A cysteine wedged between a lysine and an arginine marks one loop of the site on our target, a Chryseobacterium protein containing the C-terminal domain of the chromosomal replication initiator DnaA.

Target: MKSKCRIPRIVVKICNTLDVTTKEVRSQNRRQDYCDARKIISNVLKSEGLTYEHIGRILKRNHSTIVYNLKEYDFMINSNRNFQYKVSVIKQVLKNEKAAYT

Starting nanobody: EVKLVESGGGLVQPGGSLRLSCAASGFTFNDSQIGWYRQTPGKQRDLVADIFGKRWTDYGDSVKGRFTISRDNTKNTVYLQMNSLKPEDTAVYYCAREDFGDDDTETYWGQGTQVTVSS

Predicted complex (target, then binder):
């Protein structure tokens, strides 16, 4: 039996925190807040042990775009204050979520 | 071909425990999203627990603190440890794998294992 796949809860949580939707993140729209969300999601999912290909399936991107997103993440976390703030909020939210289940 | 085989169901008294196993084959197991669902007659399947990546778990509200999902990547197996069982936990339990294929619509289901909590 086939049914619609659920977007992983961690991805939904990141999207909600950044005030974007999973539909927007999975679209081809290049608006900066969606691009920032894709970079952050890519980094978080990679740290969870997912392959580039799996992250790509979740974000509707090929694996080379995921490699690019991760390189851009590293650049922006060191150079862009707005991006740094978004990441700090995401890290705190995910830390609180994990603690609620332990 | 994707296969999911549940086992470990049975009859147990209230307050008892059971451990369900889901043996998986036919796909890359280590980074998959796999979950346990349950269904009573005439109702839709409800999420019981799922596990994503290394350690991200989610639980239905009625089972939090009593059930634990885990995975063993060397055996391609997902477990559901069910403690403090209640009659309300009586259902058919299904293992499911979600795969984001080209069309985002692929969930693969096992055949189910019956859990009955009754004195």
């Amino acid at each position: 039996m086939k049914s619609k796949c659920r977007i992983p809860r961690i991805v939904v949580k990141i999207c909600n925190t950044l005030d974007v939707t999973t539909k927007e993140v999975r679209s081809q729209n290049r608006r900066q807040d969606y691009c920032d969300a894709r970079k952050i999601i890519s980094n978080v999912l990679k740290s969870e042990g997912l392959t580039y290909e799996h992250i790509g399936r979740i974000l509707k991107r090929n694996h080379s775009t995921i490699v690019y997103n991760l390189k851009e993440y590293d650049f922006m976390i060191n150079s862009n204050r707005n991006f740094q703030y978004k990441v700090s909020v995401i890290k705190q939210v995910l830390k609180n979520e994990k603690a609620a289940y332990t | 071909e994707v296969k999911l085989v549940e086992s470990g169901g049975g009859l147990v008294q209230p307050g008892g425990s059971l451990r369900l196993s889901c043996a998986a084959s036919g796909f890359t197991f280590n980074d998959s999203q796999i979950g346990w669902y349950r269904q009573t007659p005439g109702k839709q399947r409800d999420l019981v627990a799922d596990i994503f990546g290394k350690r991200w778990t989610d639980y239905g509200d009625s089972v939090k603190g009593r059930f634990t999902i885990s995975r063993d990547n060397t055996k391609n197996t997902v477990y559901l440890q069910m403690n403090s069982l209640k009659p309300e936990d009586t259902a058919v339990y299904y293992c499911a794998r979600e795969d984001f294929g080209d069309d985002d619509t692929e969930t693969y289901w096992g055949q189910g294992t019956q859990v009955t909590v009754s004195s």

Structures and outcomes alike are computed, and none has been checked by experiment. Numbering runs sequentially along each chain, without an antibody scheme. Edits always change the binder, and each trial is compared with the baseline, the best design so far.

What do F52L and R55S do in CDR2, given that the starting design cannot be placed reliably on the target?

Prediction: The pair ranks higher and is kept. L52 rests against target P8 and L50, while S55 hydrogen-bonds to target E48 and K98. Removing a positive charge near K98 may help, but neither edit is tested alone.

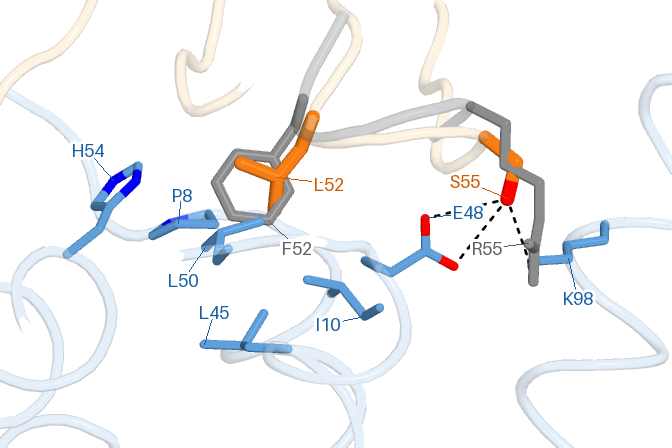
F52L and R55S near target P8, E48, L50 and K98, with old side chains gray, new ones orange and target residues blue. Only one of the repeated predictions is pictured each time, with dashes for its possible hydrogen bonds; only those that persist from model to model count as bonds in the text.

Y59 in CDR2 lies against target Y101. How does Y59L fare?

Prediction: It scores about level, and the baseline stands. Leucine also meets target Y101, suggesting that this contact needs no ring.

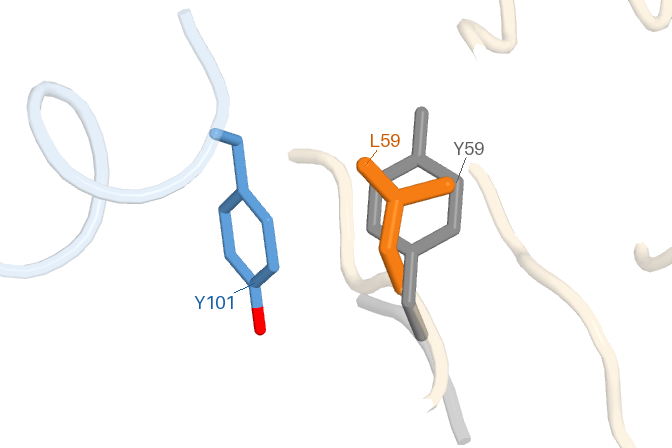
Y59L beside target Y101.

What follows from D99Y in CDR3, where aspartate forms a salt bridge with target R57?

Prediction: It scores above the baseline and carries forward. Tyrosine lies along R57 and hydrogen-bonds to it through the backbone, while binder Q33 and D58 gain bonds to target R6. Together these may outweigh the lost charge pair.

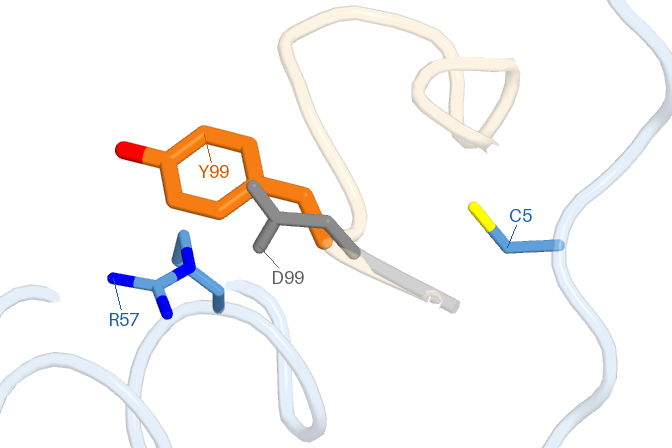
D99Y with target C5 and R57.

W56 in CDR2 touches target I10, L94, E97 and K98. What does W56N do?

Prediction: The design ranks far lower and is dropped. Asparagine reaches only target I10 and E48, and binder Q33, L47 and D58 lose contacts with target R6. This baseline seems to rely on the large ring to hold its position.

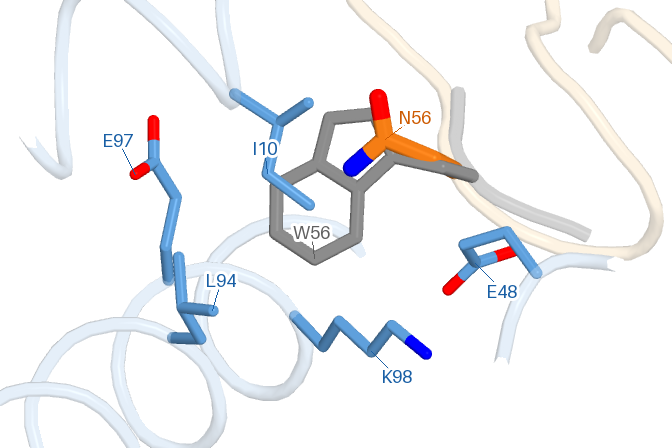
W56N among target I10, E48, L94, E97 and K98.

Does D102G matter, at a CDR3 position with no consistent target contact?

Prediction: It ranks higher and joins the baseline. The glycine backbone hydrogen-bonds to target R26, and binder E98 and D103 form salt bridges with target R6 and K60, respectively, although other R6 contacts go. Glycine's flexibility may let the loop settle differently.

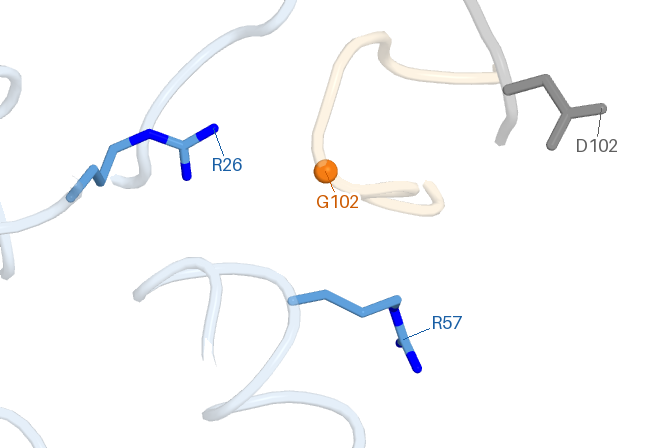
D102G near target R26 and R57, with the old binder laid onto the new pose.

How do D31S, Y99D, T105R and E106L fare together? D31 in CDR1 hydrogen-bonds to target T51 and H54. In CDR3, Y99 touches target R57, T105 bonds to target S3 and R6, and E106 meets target K2.

Prediction: The set scores far below the baseline and is discarded. D99 regains its salt bridge, but S31 holds only target H54, R105 shifts to target C5, and L106 loses contact. Lost backbone pairing with target M1 and S3 may contribute, though no single edit can be blamed.

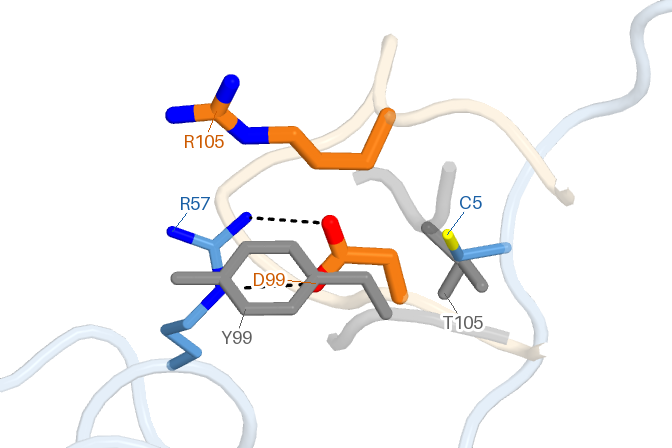
T105R and Y99D near target C5 and R57, with the old binder laid onto the new pose.

What does W56N do on the present baseline, where tryptophan still touches target I10, L94, E97 and K98?

Prediction: The rank is about unchanged, and W56 stays. Asparagine again meets target I10 and E48. Perhaps the CDR3 contacts gained with D102G make the ring less necessary.

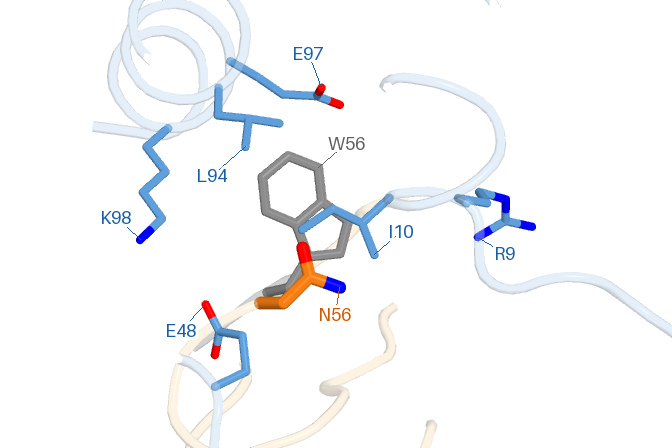
W56N with target R9, I10, E48, L94, E97 and K98.

D104 in CDR3 rests against target K2. What comes of D104Y?

Prediction: Tyrosine ranks higher and is adopted. It also touches K2, possibly offering more surface to the lysine's carbon chain. Binder F100 takes over from L52 against target P8.

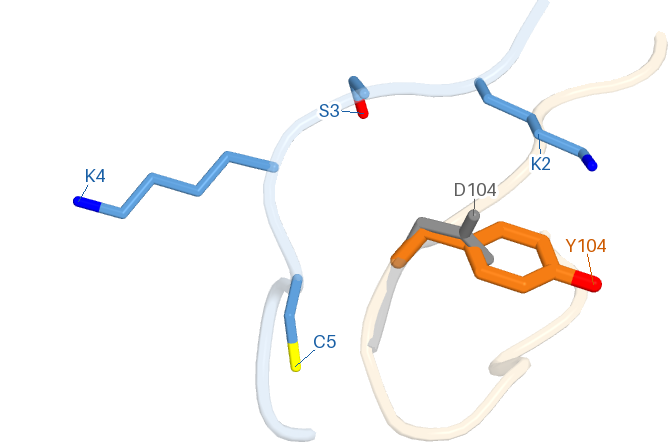
D104Y beside target K2, S3, K4 and C5.

What about D50Y, W56T, G102E and T105L? D50 in CDR2 has no consistent partner, W56 touches target I10, L94 and K98, G102 bonds to target R26, and T105 to target S3 and R6.

Prediction: This combination ranks far lower and is set aside. The binder can no longer be placed reliably, leaving no contacts to explain the result.

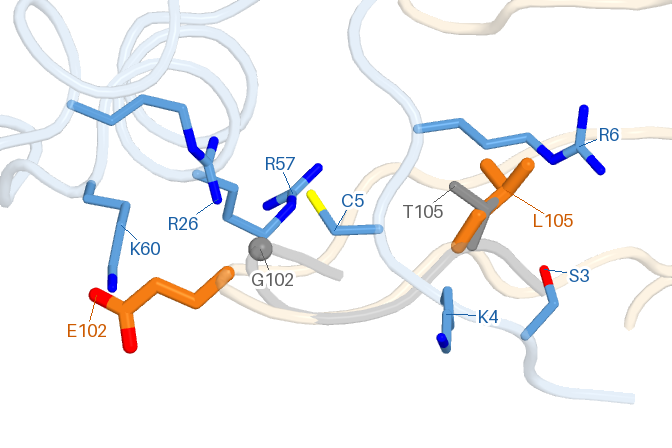
T105L and G102E with target S3, R6, R26, R57 and K60.

G102 bonds to target R26, and D103 pairs with target K60. How does the design respond to G102A with D103R?

Prediction: It scores far below the baseline, so neither edit stays. Alanine loses the R26 bond, and arginine only grazes target S3, K4 and C5. A stiffer loop, a reversed charge or both could be responsible.

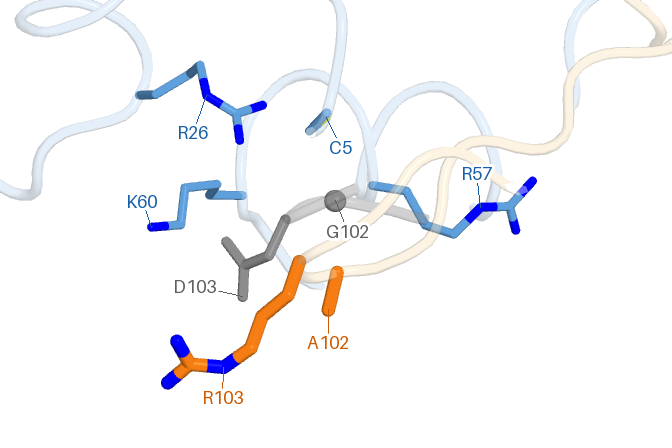
G102A and D103R near target C5, R26, R57 and K60.

With Y104 in place and W56 against target I10, L94 and K98, where does W56N land?

Prediction: It scores about even, leaving the baseline as it is. Asparagine contacts target I10 and E48, and CDR3 may again be compensating for the missing ring.

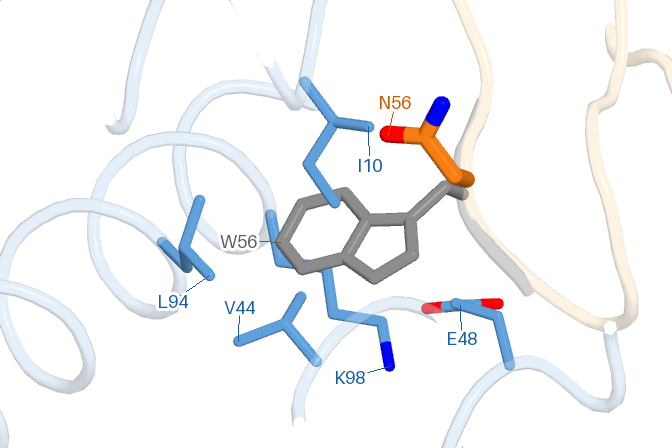
W56N among target I10, V44, E48, L94 and K98.

What does T105L do alone, given threonine's hydrogen bonds to target S3 and the backbone of target R6?

Prediction: Leucine ranks lower and is not kept. The S3 bonds survive, but the R6 contacts vanish, and binder D31 loses its bonds to target T51. Threonine's hydroxyl probably helps align the binder.

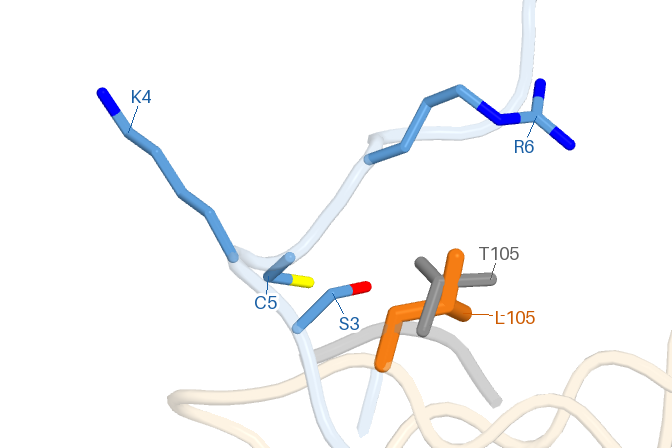
T105L alongside target S3, K4, C5 and R6.

D31 touches target L50 and hydrogen-bonds to target T51 and H54. What is the effect of D31V?

Prediction: It scores below the baseline, and D31 remains. Valine retains only the L50 contact, presumably because its side chain cannot form hydrogen bonds.

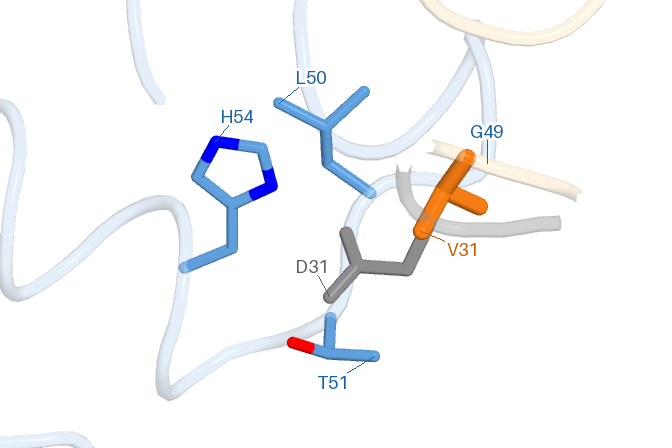
D31V near target G49, L50, T51 and H54.

In CDR2, D58 forms a salt bridge with target R9. How does D58K compare?

Prediction: Lysine ranks lower and is dropped. It still touches R9, but the salt bridge is gone, which likely accounts for the decline.

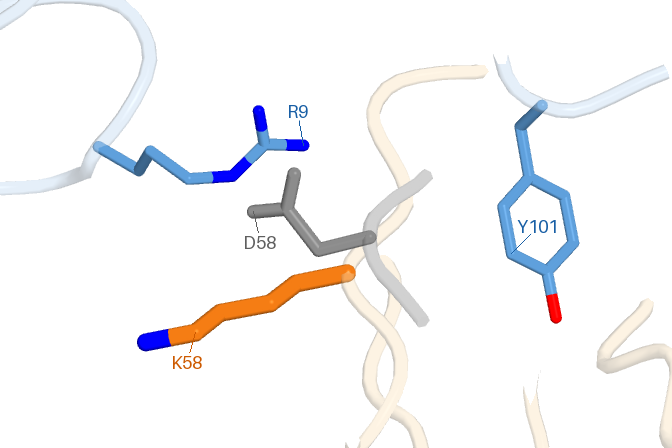
D58K with target R9 and Y101.

What happens with D31S and T107S? D31 bonds to target T51 and H54, and T107 in CDR3 to target M1 and R6.

Prediction: The pair roughly ties with the baseline and is not adopted. S107 loses the R6 bond but keeps its backbone pairing with M1. S31 still hydrogen-bonds to T51 and H54, so a small polar residue appears sufficient there.

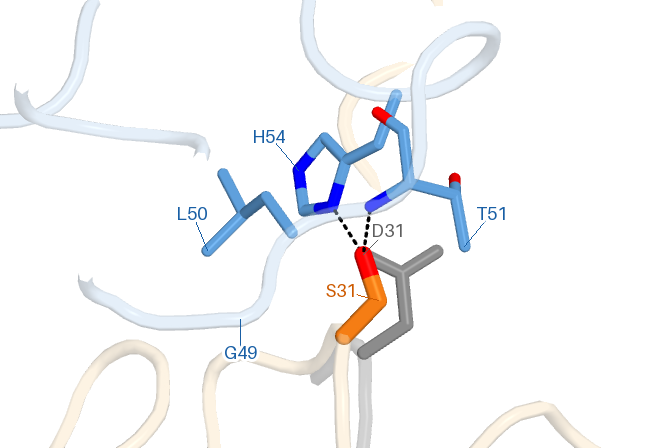
D31S beside target G49, L50, T51 and H54.

Y99 lies along target R57 and hydrogen-bonds to it. Where does Y99M rank?

Prediction: Far lower, so tyrosine stays. Methionine moves to target H54, and binder F100 loses its packing against target C5, R57 and I58. The tyrosine may help seat its neighbour.

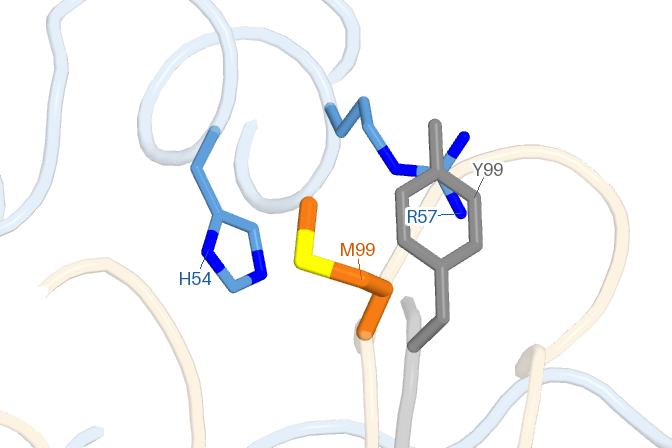
Y99M with target H54 and R57.

How does D31L fare where aspartate contacts target L50, T51 and H54?

Prediction: It scores far below the baseline and is discarded. Leucine touches target G49, L50 and T51 without hydrogen bonds. Like valine it lacks a polar group, and its extra bulk may add to the cost.

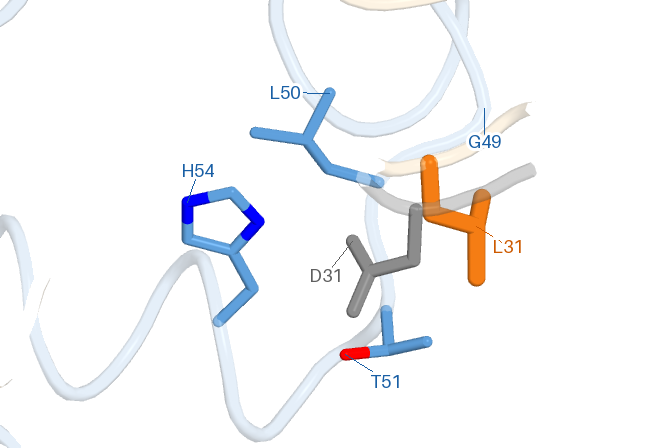
D31L against target G49, L50, T51 and H54.

What results from S55F, T57H, G102R and E106Y? S55 bonds to target E48 and K98, T57 in CDR2 brushes target Y101, G102 bonds to target R26, and E106 touches target M1 and K2.

Prediction: The group ranks far lower and is dropped. F55 keeps only its backbone bond to E48, and Y106 loses M1, while H57 and R102 retain the old contacts. Binder F100 also loses packing against target C5 and R57. Any of these losses might matter.

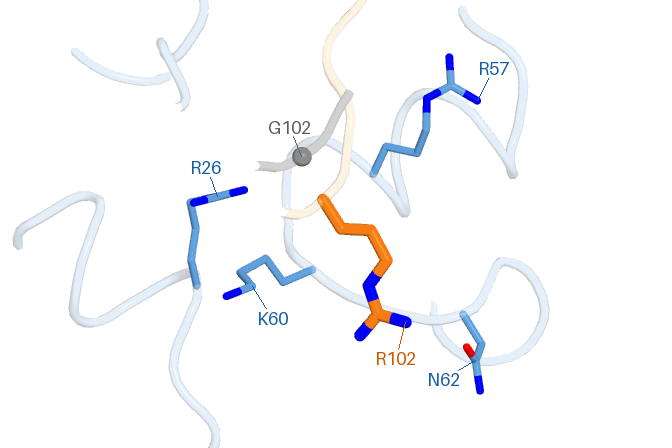
G102R near target R26, R57, K60 and N62.

What do S55D, W56Y, D58Y and Y59W do together in CDR2? S55 bonds to target E48 and K98, W56 touches target I10, L94 and K98, D58 pairs with target R9, and Y59 meets target Y101.

Prediction: The design scores above the baseline, and all four are kept. D55 forms a salt bridge with target K98, despite sitting near the like-charged E48. Y56 lies against target R9 and I10 and hydrogen-bonds to target E97. Y58 touches target R9 without a salt bridge, and W59 meets target Y101. The new polar contacts may drive the gain, but the credit cannot be divided.

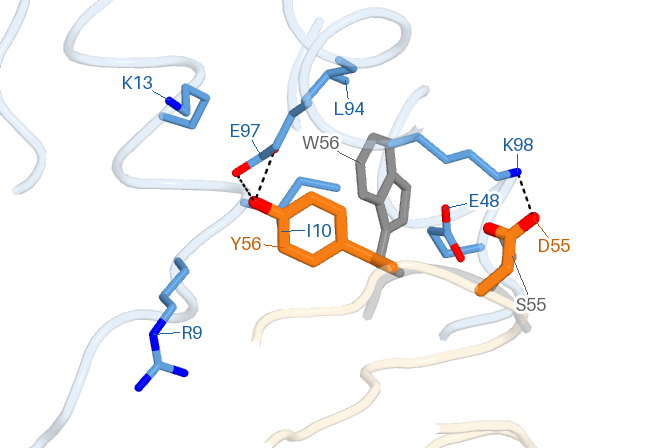
W56Y and S55D among target R9, I10, E48, E97 and K98.

This is the best design overall. It carries F52L, R55D, W56Y, D58Y, Y59W, D99Y, D102G and D104Y, ranks far higher than the start and has a confidently predicted interface.

Final nanobody: EVKLVESGGGLVQPGGSLRLSCAASGFTFNDSQIGWYRQTPGKQRDLVADILGKDYTYWGDSVKGRFTISRDNTKNTVYLQMNSLKPEDTAVYYCAREYFGGDYTETYWGQGTQVTVSS

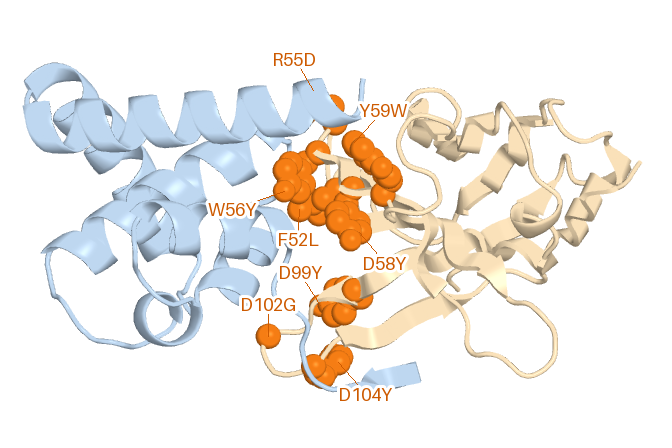
The final complex, with the target pale blue, the binder pale orange and side chains that differ from the start as orange spheres.

Against this target, the predictions favor a CDR3 with tyrosine at 99 along target R57, F100 nestled among target C5 to P8, R26, R57 and I58, glycine at 102 and tyrosine at 104. Binder T105 and T107 pair with the backbone of the target's N-terminal strand, while acidic E98 and D103 meet target R6 and K60. In CDR1 they favor a small hydrogen-bonding residue at 31. In CDR2 they favor leucine at 52, a polar or acidic residue at 55 and aromatics at 56, 58 and 59, though these gains come from grouped edits.

The changes to avoid are hydrophobic side chains at 31, leucine at 105, methionine at 99, lysine at 58 and, on evidence from grouped edits only, larger residues at 102. Although the site is rich in positive charge, acid is not favored everywhere: replacing aspartate at binder positions 99, 102 and 104 raises the predicted rank each time.